Designing a minibinder for an ASCH domain-containing protein

The target is an ASCH domain-containing protein from Alphaproteobacteria.

Target sequence: MVAYSFAPMFAEAVASLAKRQTVRAFRKRHARPGEALQLYTSMRTRSCRKLLAVDPVCVDLRHILIAHGALQPLFISIEGRDLDRDEIEAFAIADGFGGGAEPDGLAADRMADFWLRHHGAESFGGVVIRWEPRA

Starting binder sequence: SLEEEVKSNPKLREIVKRVKKELKKYIKEIAKDEGIKGAKEYYKEHLNRVIRFLLNDFVAKFAAQ

Every structure and outcome here is a computed prediction, and none was measured in a laboratory.

Q: The starting design is the first baseline, the design a mutant has to beat. Its Ala60, in helix 3, only grazes the target's Leu71. What does A60G do?

A: The mutant ranks worse and cannot be placed reliably on the target. With so little contact to lose, the cost may lie in glycine's tendency to loosen a helix.

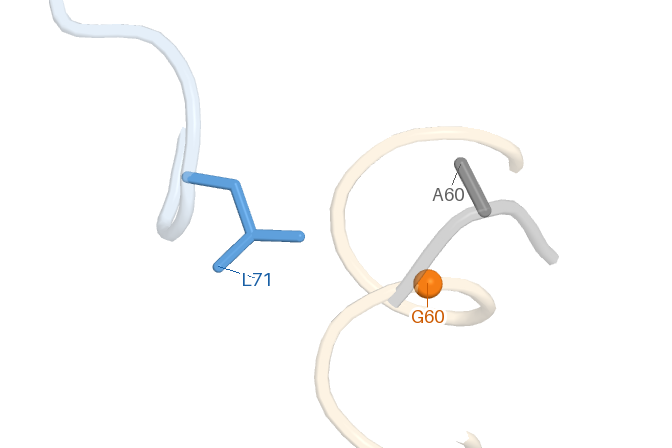
A60G near the target's Leu71, with the old side chain gray, the new one orange and target residues blue. Each close-up shows one of several predicted models, with close polar atoms joined by dashes; a bond that most other predictions lack is treated as absent in the text.

Q: The binder's Tyr42, also in helix 3, rests against the target's His63. How does Y42L fare?

A: It ranks worse, again with no dependable docking. Leucine is shorter and has neither ring nor hydroxyl, so it may be a poor partner for histidine.

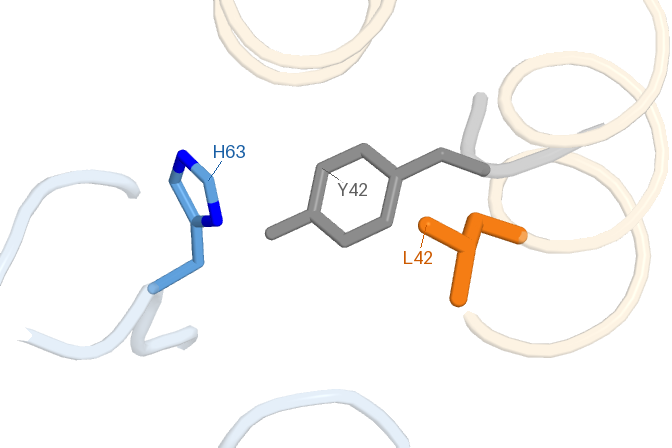
Y42L beside the target's His63.

Q: One turn along, the binder's His46 lies against the target's Leu65. What about H46L?

A: This mutant ranks better and becomes the baseline. Leu46 touches both Leu65 and Phe75 of the target, a greasy patch that probably suits it more than a polar ring. The binder's Leu23 also reaches Leu65, and its Glu22 meets the target's Phe124 and hydrogen-bonds to the Gly125 backbone. In exchange, the binder's Tyr42 leaves His63 and its Arg49 leaves Gly80.

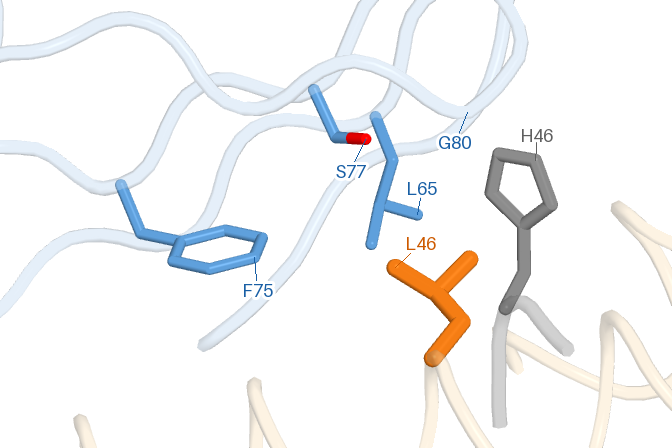
H46L with the target's Leu65, Phe75, Ser77 and Gly80.

Q: The binder's Val19, in helix 2, brushes the target's Glu122 and Ser123, while Phe58, in helix 3, has no lasting contact. What happens with V19T and F58R together?

A: The pair ranks better, and both mutations are carried forward. Thr19 still skims Ser123, and Arg58 comes lightly against the target's His68, Gly69, Ala70 and Glu122. The binder's Leu54 gains contact with Ala67, and its Asp57 with Ala70 and Leu71. A positive charge near Glu122 may help, but the two mutations' shares cannot be separated.

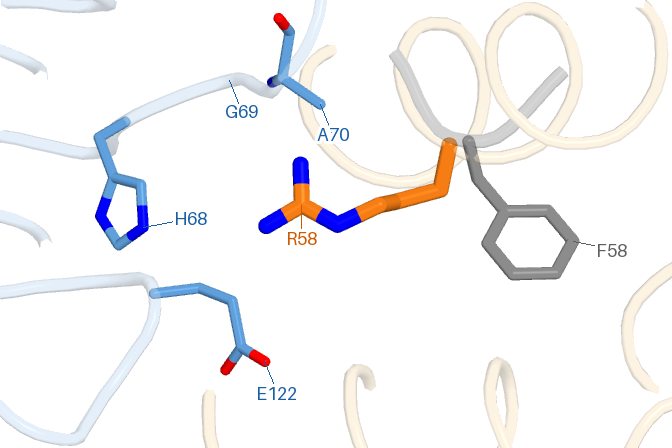
F58R with the target's His68, Gly69, Ala70 and Glu122.

Q: In helix 2, the binder's Ile30 and Asp33 both touch the target's His63, and Asp33 hydrogen-bonds to it. How do I30T and D33E fare?

A: They rank worse. Both new residues still touch His63, but the hydrogen bond is gone. Glutamate may be too long to make it, or threonine may offer too little nonpolar surface.

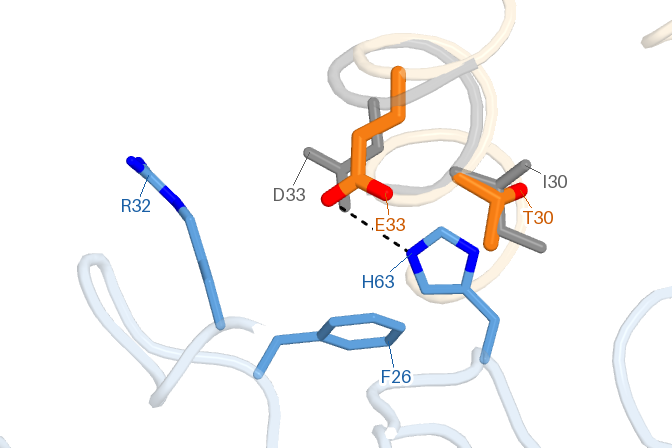
I30T and D33E with the target's Phe26, Arg32 and His63.

Q: The binder's Tyr26, in helix 2, spreads across the target's Phe26, His63, Ile64, Leu65 and Gly125. What does Y26Q do?

A: The result ranks far worse. Gln26 hydrogen-bonds to the Ile64 backbone but loses its packing against His63 and Ile64. The binder's Tyr42 shifts toward the target's Glu79, and Arg49 takes over its bond to the Gly80 backbone. A new hydrogen bond apparently cannot replace a broad aromatic face.

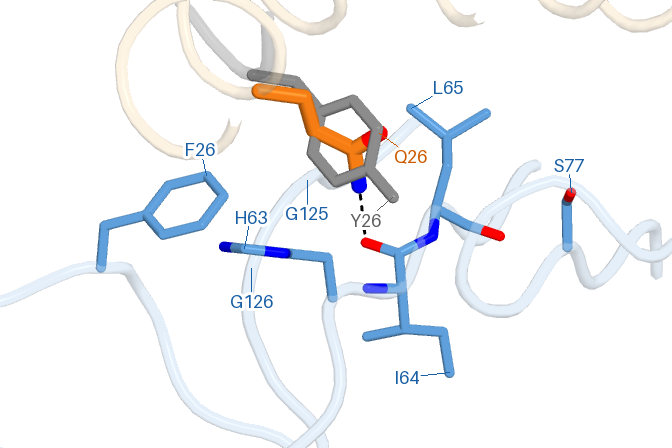
Y26Q with the target's Phe26, His63, Ile64, Leu65 and Gly125.

Q: The binder's Thr19 skims the target's Ser123, and Leu54, in helix 3, sits against Ala67 and Glu122. What comes of T19E with L54Y?

A: This mutant ranks far worse, with no trustworthy placement. Tyrosine may overfill the space beside Ala67, and the new glutamate may be repelled by Glu122. Either could be responsible.

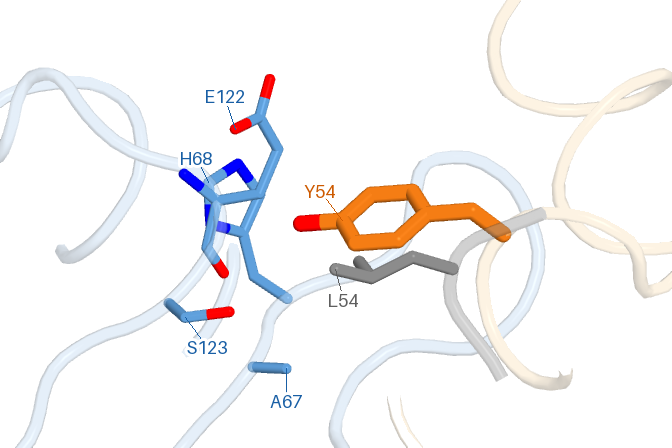
L54Y, overlaid on the baseline's pose, with the target's Ala67, His68, Glu122 and Ser123.

Q: Ala64, near the end of the binder's helix 3, makes no regular contact with the target. What about A64L?

A: It ranks better and joins the baseline. Leu64 reaches the target's Leu71, likely covering nonpolar surface that alanine is too short to touch.

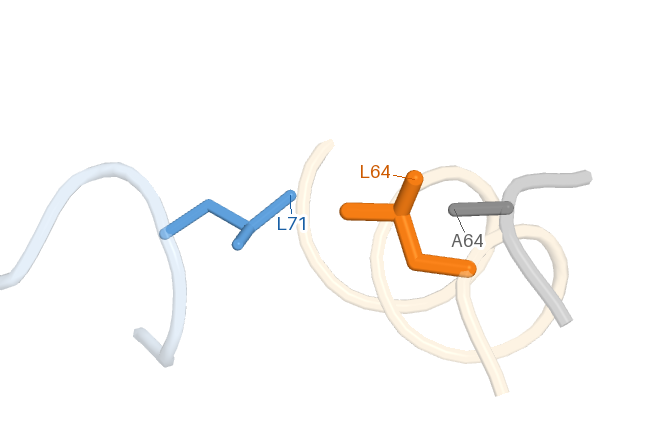
A64L beside the target's Leu71.

Q: The binder's Glu22, in helix 2, lies along the target's Ser123 and Phe124 and hydrogen-bonds to the Gly125 backbone. Asp33 bonds to His63. How do E22K and D33N fare?

A: Together they rank far worse. Lys22 only brushes Ala121 and Ser123, and Asn33 hardly reaches His63. The binder's Glu34 no longer sits near the target's like-charged Glu79, but any relief seems outweighed by the lost hydrogen bonds.

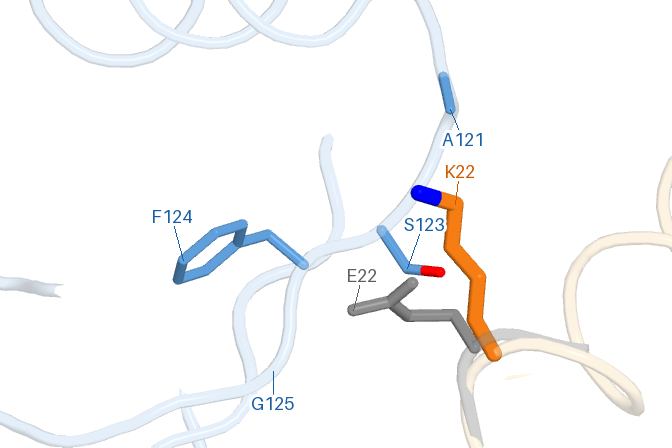
E22K with the target's Ala121, Ser123, Phe124 and Gly125.

Q: In helix 3, the binder's Arg49 and Val50 both lean on the target's Phe75, and Arg49 forms a salt bridge with Asp82. What do R49E and V50A do?

A: The mutant ranks far worse, and its position on the target is uncertain. Glutamate would face Asp82 with a like charge, while alanine would cover less of Phe75. Both are plausible costs.

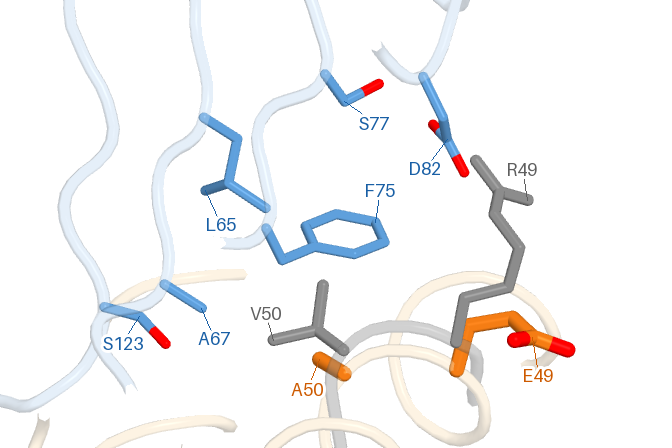
R49E and V50A, overlaid on the baseline's pose, with the target's Leu65, Phe75 and Asp82.

Q: The binder's Glu29, in helix 2, touches the target's Phe26, and Leu54 touches Ala67 and Glu122. What happens with E29M and L54T?

A: They rank far worse. Met29 keeps the Phe26 contact, while Thr54 keeps Glu122 but loses Ala67. That points toward the shorter, more polar threonine, though methionine may contribute.

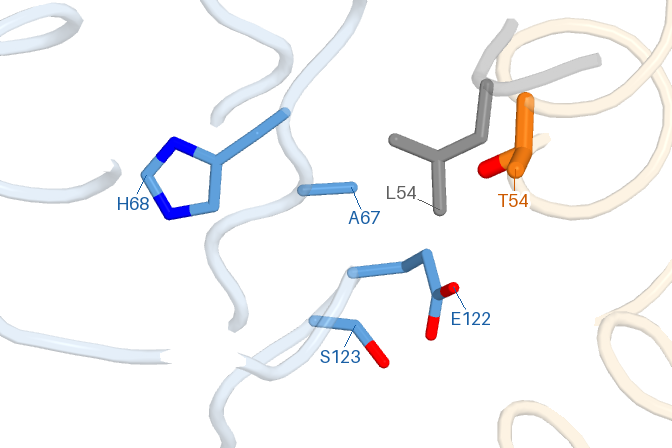
L54T with the target's Ala67, His68, Glu122 and Ser123.

Q: Neither Ser8, in the binder's helix 1, nor Gly38, in the loop before helix 3, stays in touch with the target. How do S8K and G38D fare?

A: The pair ranks better, so both enter the baseline. Neither new residue makes a lasting target contact, although the binder's Ile30 now meets the target's Phe26. The contacts do not really explain the gain, which may come from a steadier binder fold.

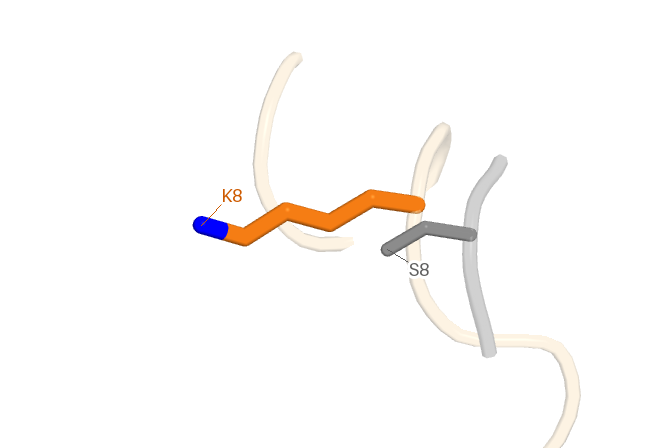
S8K, with no target residue close enough to draw.

Q: The binder's Leu54 still rests on the target's Ala67 and Glu122. What does L54D do by itself?

A: It ranks far worse and yields no convincing complex. Aspartate removes nonpolar bulk and puts a negative charge beside Glu122. Taken with the tyrosine and threonine mutants, each of which has a second mutation, this suggests a site suited to a medium-sized hydrophobic side chain.

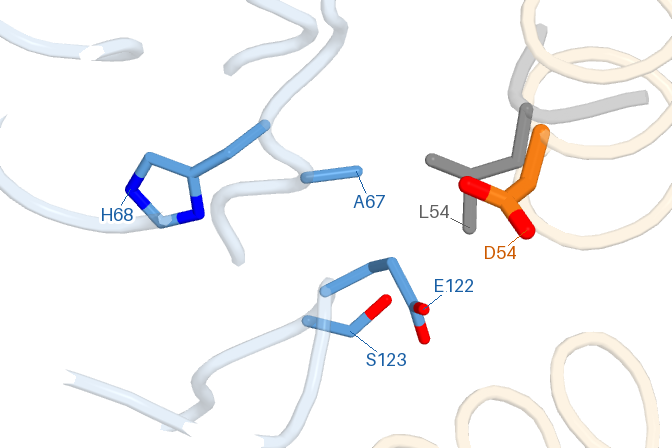
L54D, overlaid on the baseline's pose, with the target's Ala67, His68, Glu122 and Ser123.

Q: The binder's Arg18, in helix 2, touches the target's Ala121 and forms a salt bridge with Glu122. What about R18F?

A: This one ranks far worse. Phe18 keeps Ala121 but has no charge to pair with Glu122, and the binder's Glu22 loses its hold on Ser123, Phe124 and Gly125. The salt bridge probably helps keep this stretch of helix seated.

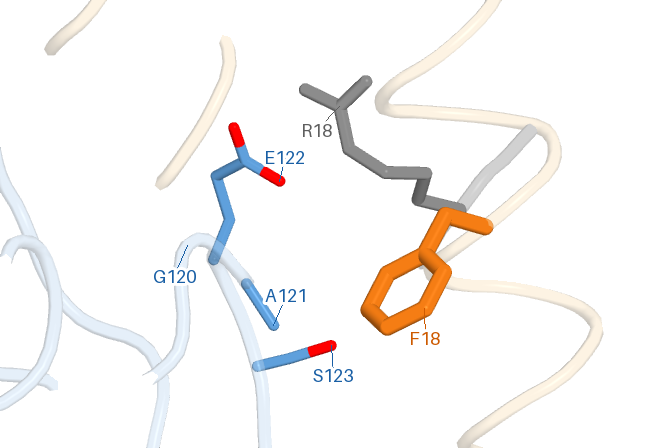
R18F with the target's Gly120, Ala121, Glu122 and Ser123.

Q: In the current baseline, the binder's Arg58 hydrogen-bonds to the backbone of the target's His68. How does R58K fare?

A: Lysine ranks worse and makes no consistent target contact. The binder's Phe53 trades Gly69 for His68, Asp57 loses its packing against Leu71, and Arg49 lies closer against Asp82. Since the charge is unchanged, arginine's reach and branched hydrogen-bonding tip seem to matter.

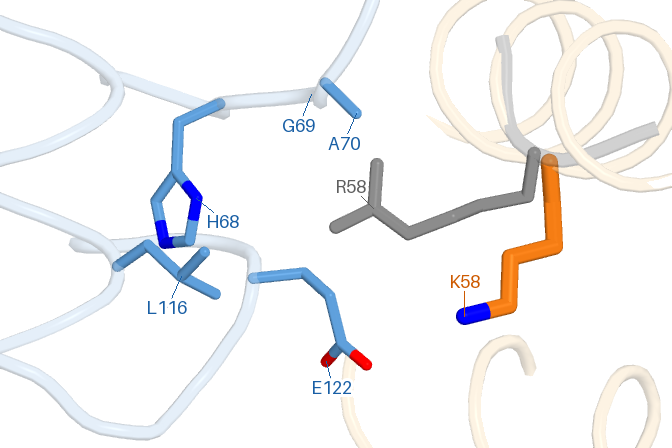
R58K with the target's His68, Gly69, Ala70, Leu116 and Glu122.

Q: The binder's Tyr26 covers the target's Phe26, His63, Ile64, Leu65 and Gly125, while Ala60 grazes Leu71. What comes of Y26R with A60K?

A: The combination ranks far worse and has no reliable docking. As with glutamine, giving up the ring at position 26 is a likely cause, but a cost from Lys60 cannot be excluded.

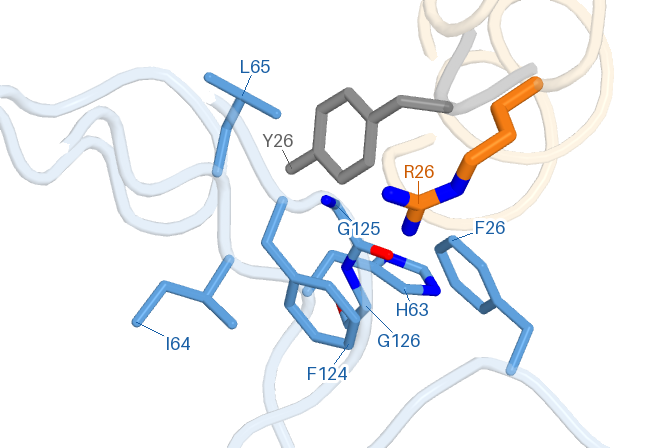
Y26R, overlaid on the baseline's pose, with the target's Phe26, His63, Ile64, Leu65 and Gly125.

Q: The binder's Leu46 sits against the target's Leu65 and Phe75. What does L46F do?

A: Phenylalanine ranks far worse. It leaves both partners and touches Gly80 instead, while the binder's Leu23 loses Leu65 and its Arg49 loses Phe75. Histidine also does less well than leucine here, so the site seems to want a nonpolar side chain without a rigid ring.

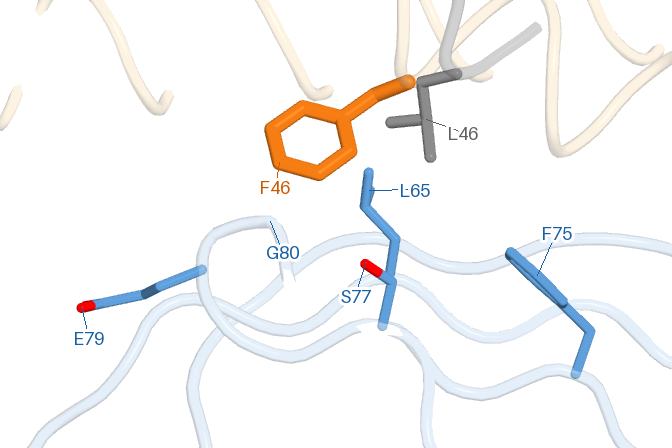
L46F with the target's Leu65, Phe75, Ser77, Glu79 and Gly80.

Q: The binder's Glu22 contacts the target's Ser123 and Phe124 and bonds to the Gly125 backbone. How does E22K fare with Asp33 left in place?

A: Alone, it also ranks far worse. Lys22 again just skims Ala121 and Ser123. The binder's Ile30 loses the target's Phe26, and its Arg49 settles against Asp82. E22K is thus enough for a large drop, probably because lysine cannot accept a backbone hydrogen bond as glutamate can.

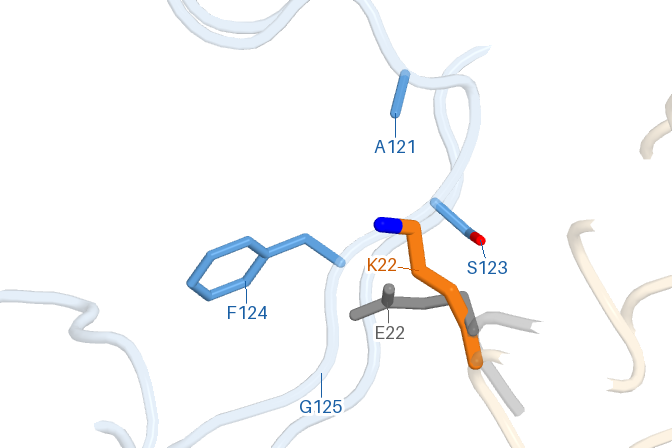
E22K as a single mutation, with the target's Ala121, Ser123, Phe124 and Gly125.

Q: In helix 2, the binder's Leu23 touches the target's Leu65, and Asp33 hydrogen-bonds to His63. What happens with L23N and D33V?

A: The mutant ranks far worse. Asn23 swaps Leu65 for a hydrogen bond to Ser123, and Val33 has no stable contact. The binder's Ile15 loses Glu122 and its Glu22 slips off Ser123 and Phe124, while Tyr42 gains Glu79 and Arg49 gains contacts with Gly80 and Asp82. Helix 2 appears to lose its seating, and either mutation could be the cause.

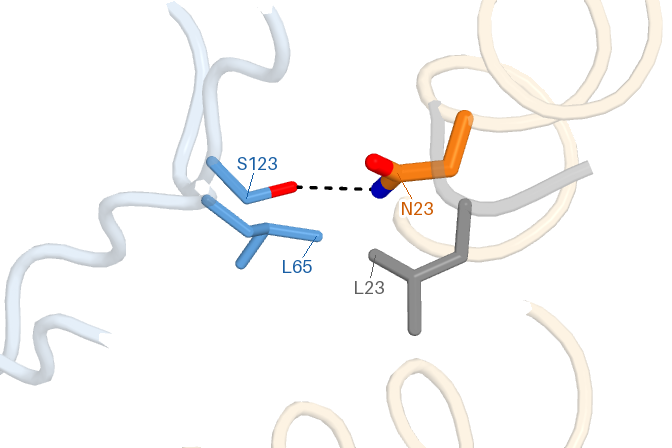
L23N with the target's Leu65 and Ser123.

The best design overall is the baseline carrying S8K, V19T, G38D, H46L, F58R and A64L. It ranks far better than the start, and its interface is predicted with confidence.

Final binder sequence: SLEEEVKKNPKLREIVKRTKKELKKYIKEIAKDEGIKDAKEYYKELLNRVIRFLLNDRVAKFALQ

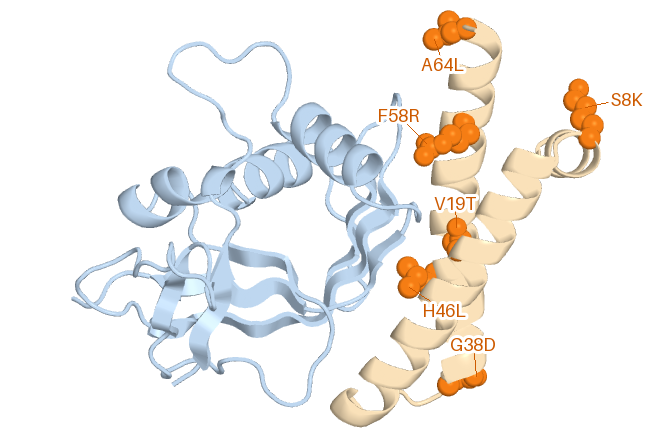
The final complex, with the target pale blue, the binder pale orange and side chains that differ from the start as orange spheres.

Q: What does this target want from a binder?

A: The predictions favor close-fitting nonpolar side chains over the target's strand residues Leu65, Ala67 and Phe75. The binder supplies these with Leu23, Leu46, Val50 and Leu54, flanked by the broad ring of Tyr26. Leucine at binder position 64 extends the cover to the target's Leu71. The binder's Phe53 lies across Ala67, Leu74 and Phe75, and its Asp57 bonds to the backbone from Ala70 to Gln72. Both look central, though neither was mutated.

Around that core, the predictions favor specific polar partners. The binder's Arg18 pairs with the target's Glu122 and its Arg49 with Asp82. Its Glu22, Tyr42 and Arg58 bond to the target's backbone at Gly125, Gly80 and His68 respectively, and its Asp33 bonds to His63. Support for positions 23, 33, 49 and 50 is less direct, since they change only in double mutants.

In the binder, the predictions argue against a ring at position 46, polar replacements for Tyr26 or Leu54, a reversed charge at 22, loss of the charge at 18, leucine at 42 and glycine at 60. Even lysine in place of Arg58 ranks worse, so the predicted fit appears to depend on side-chain shape as well as charge.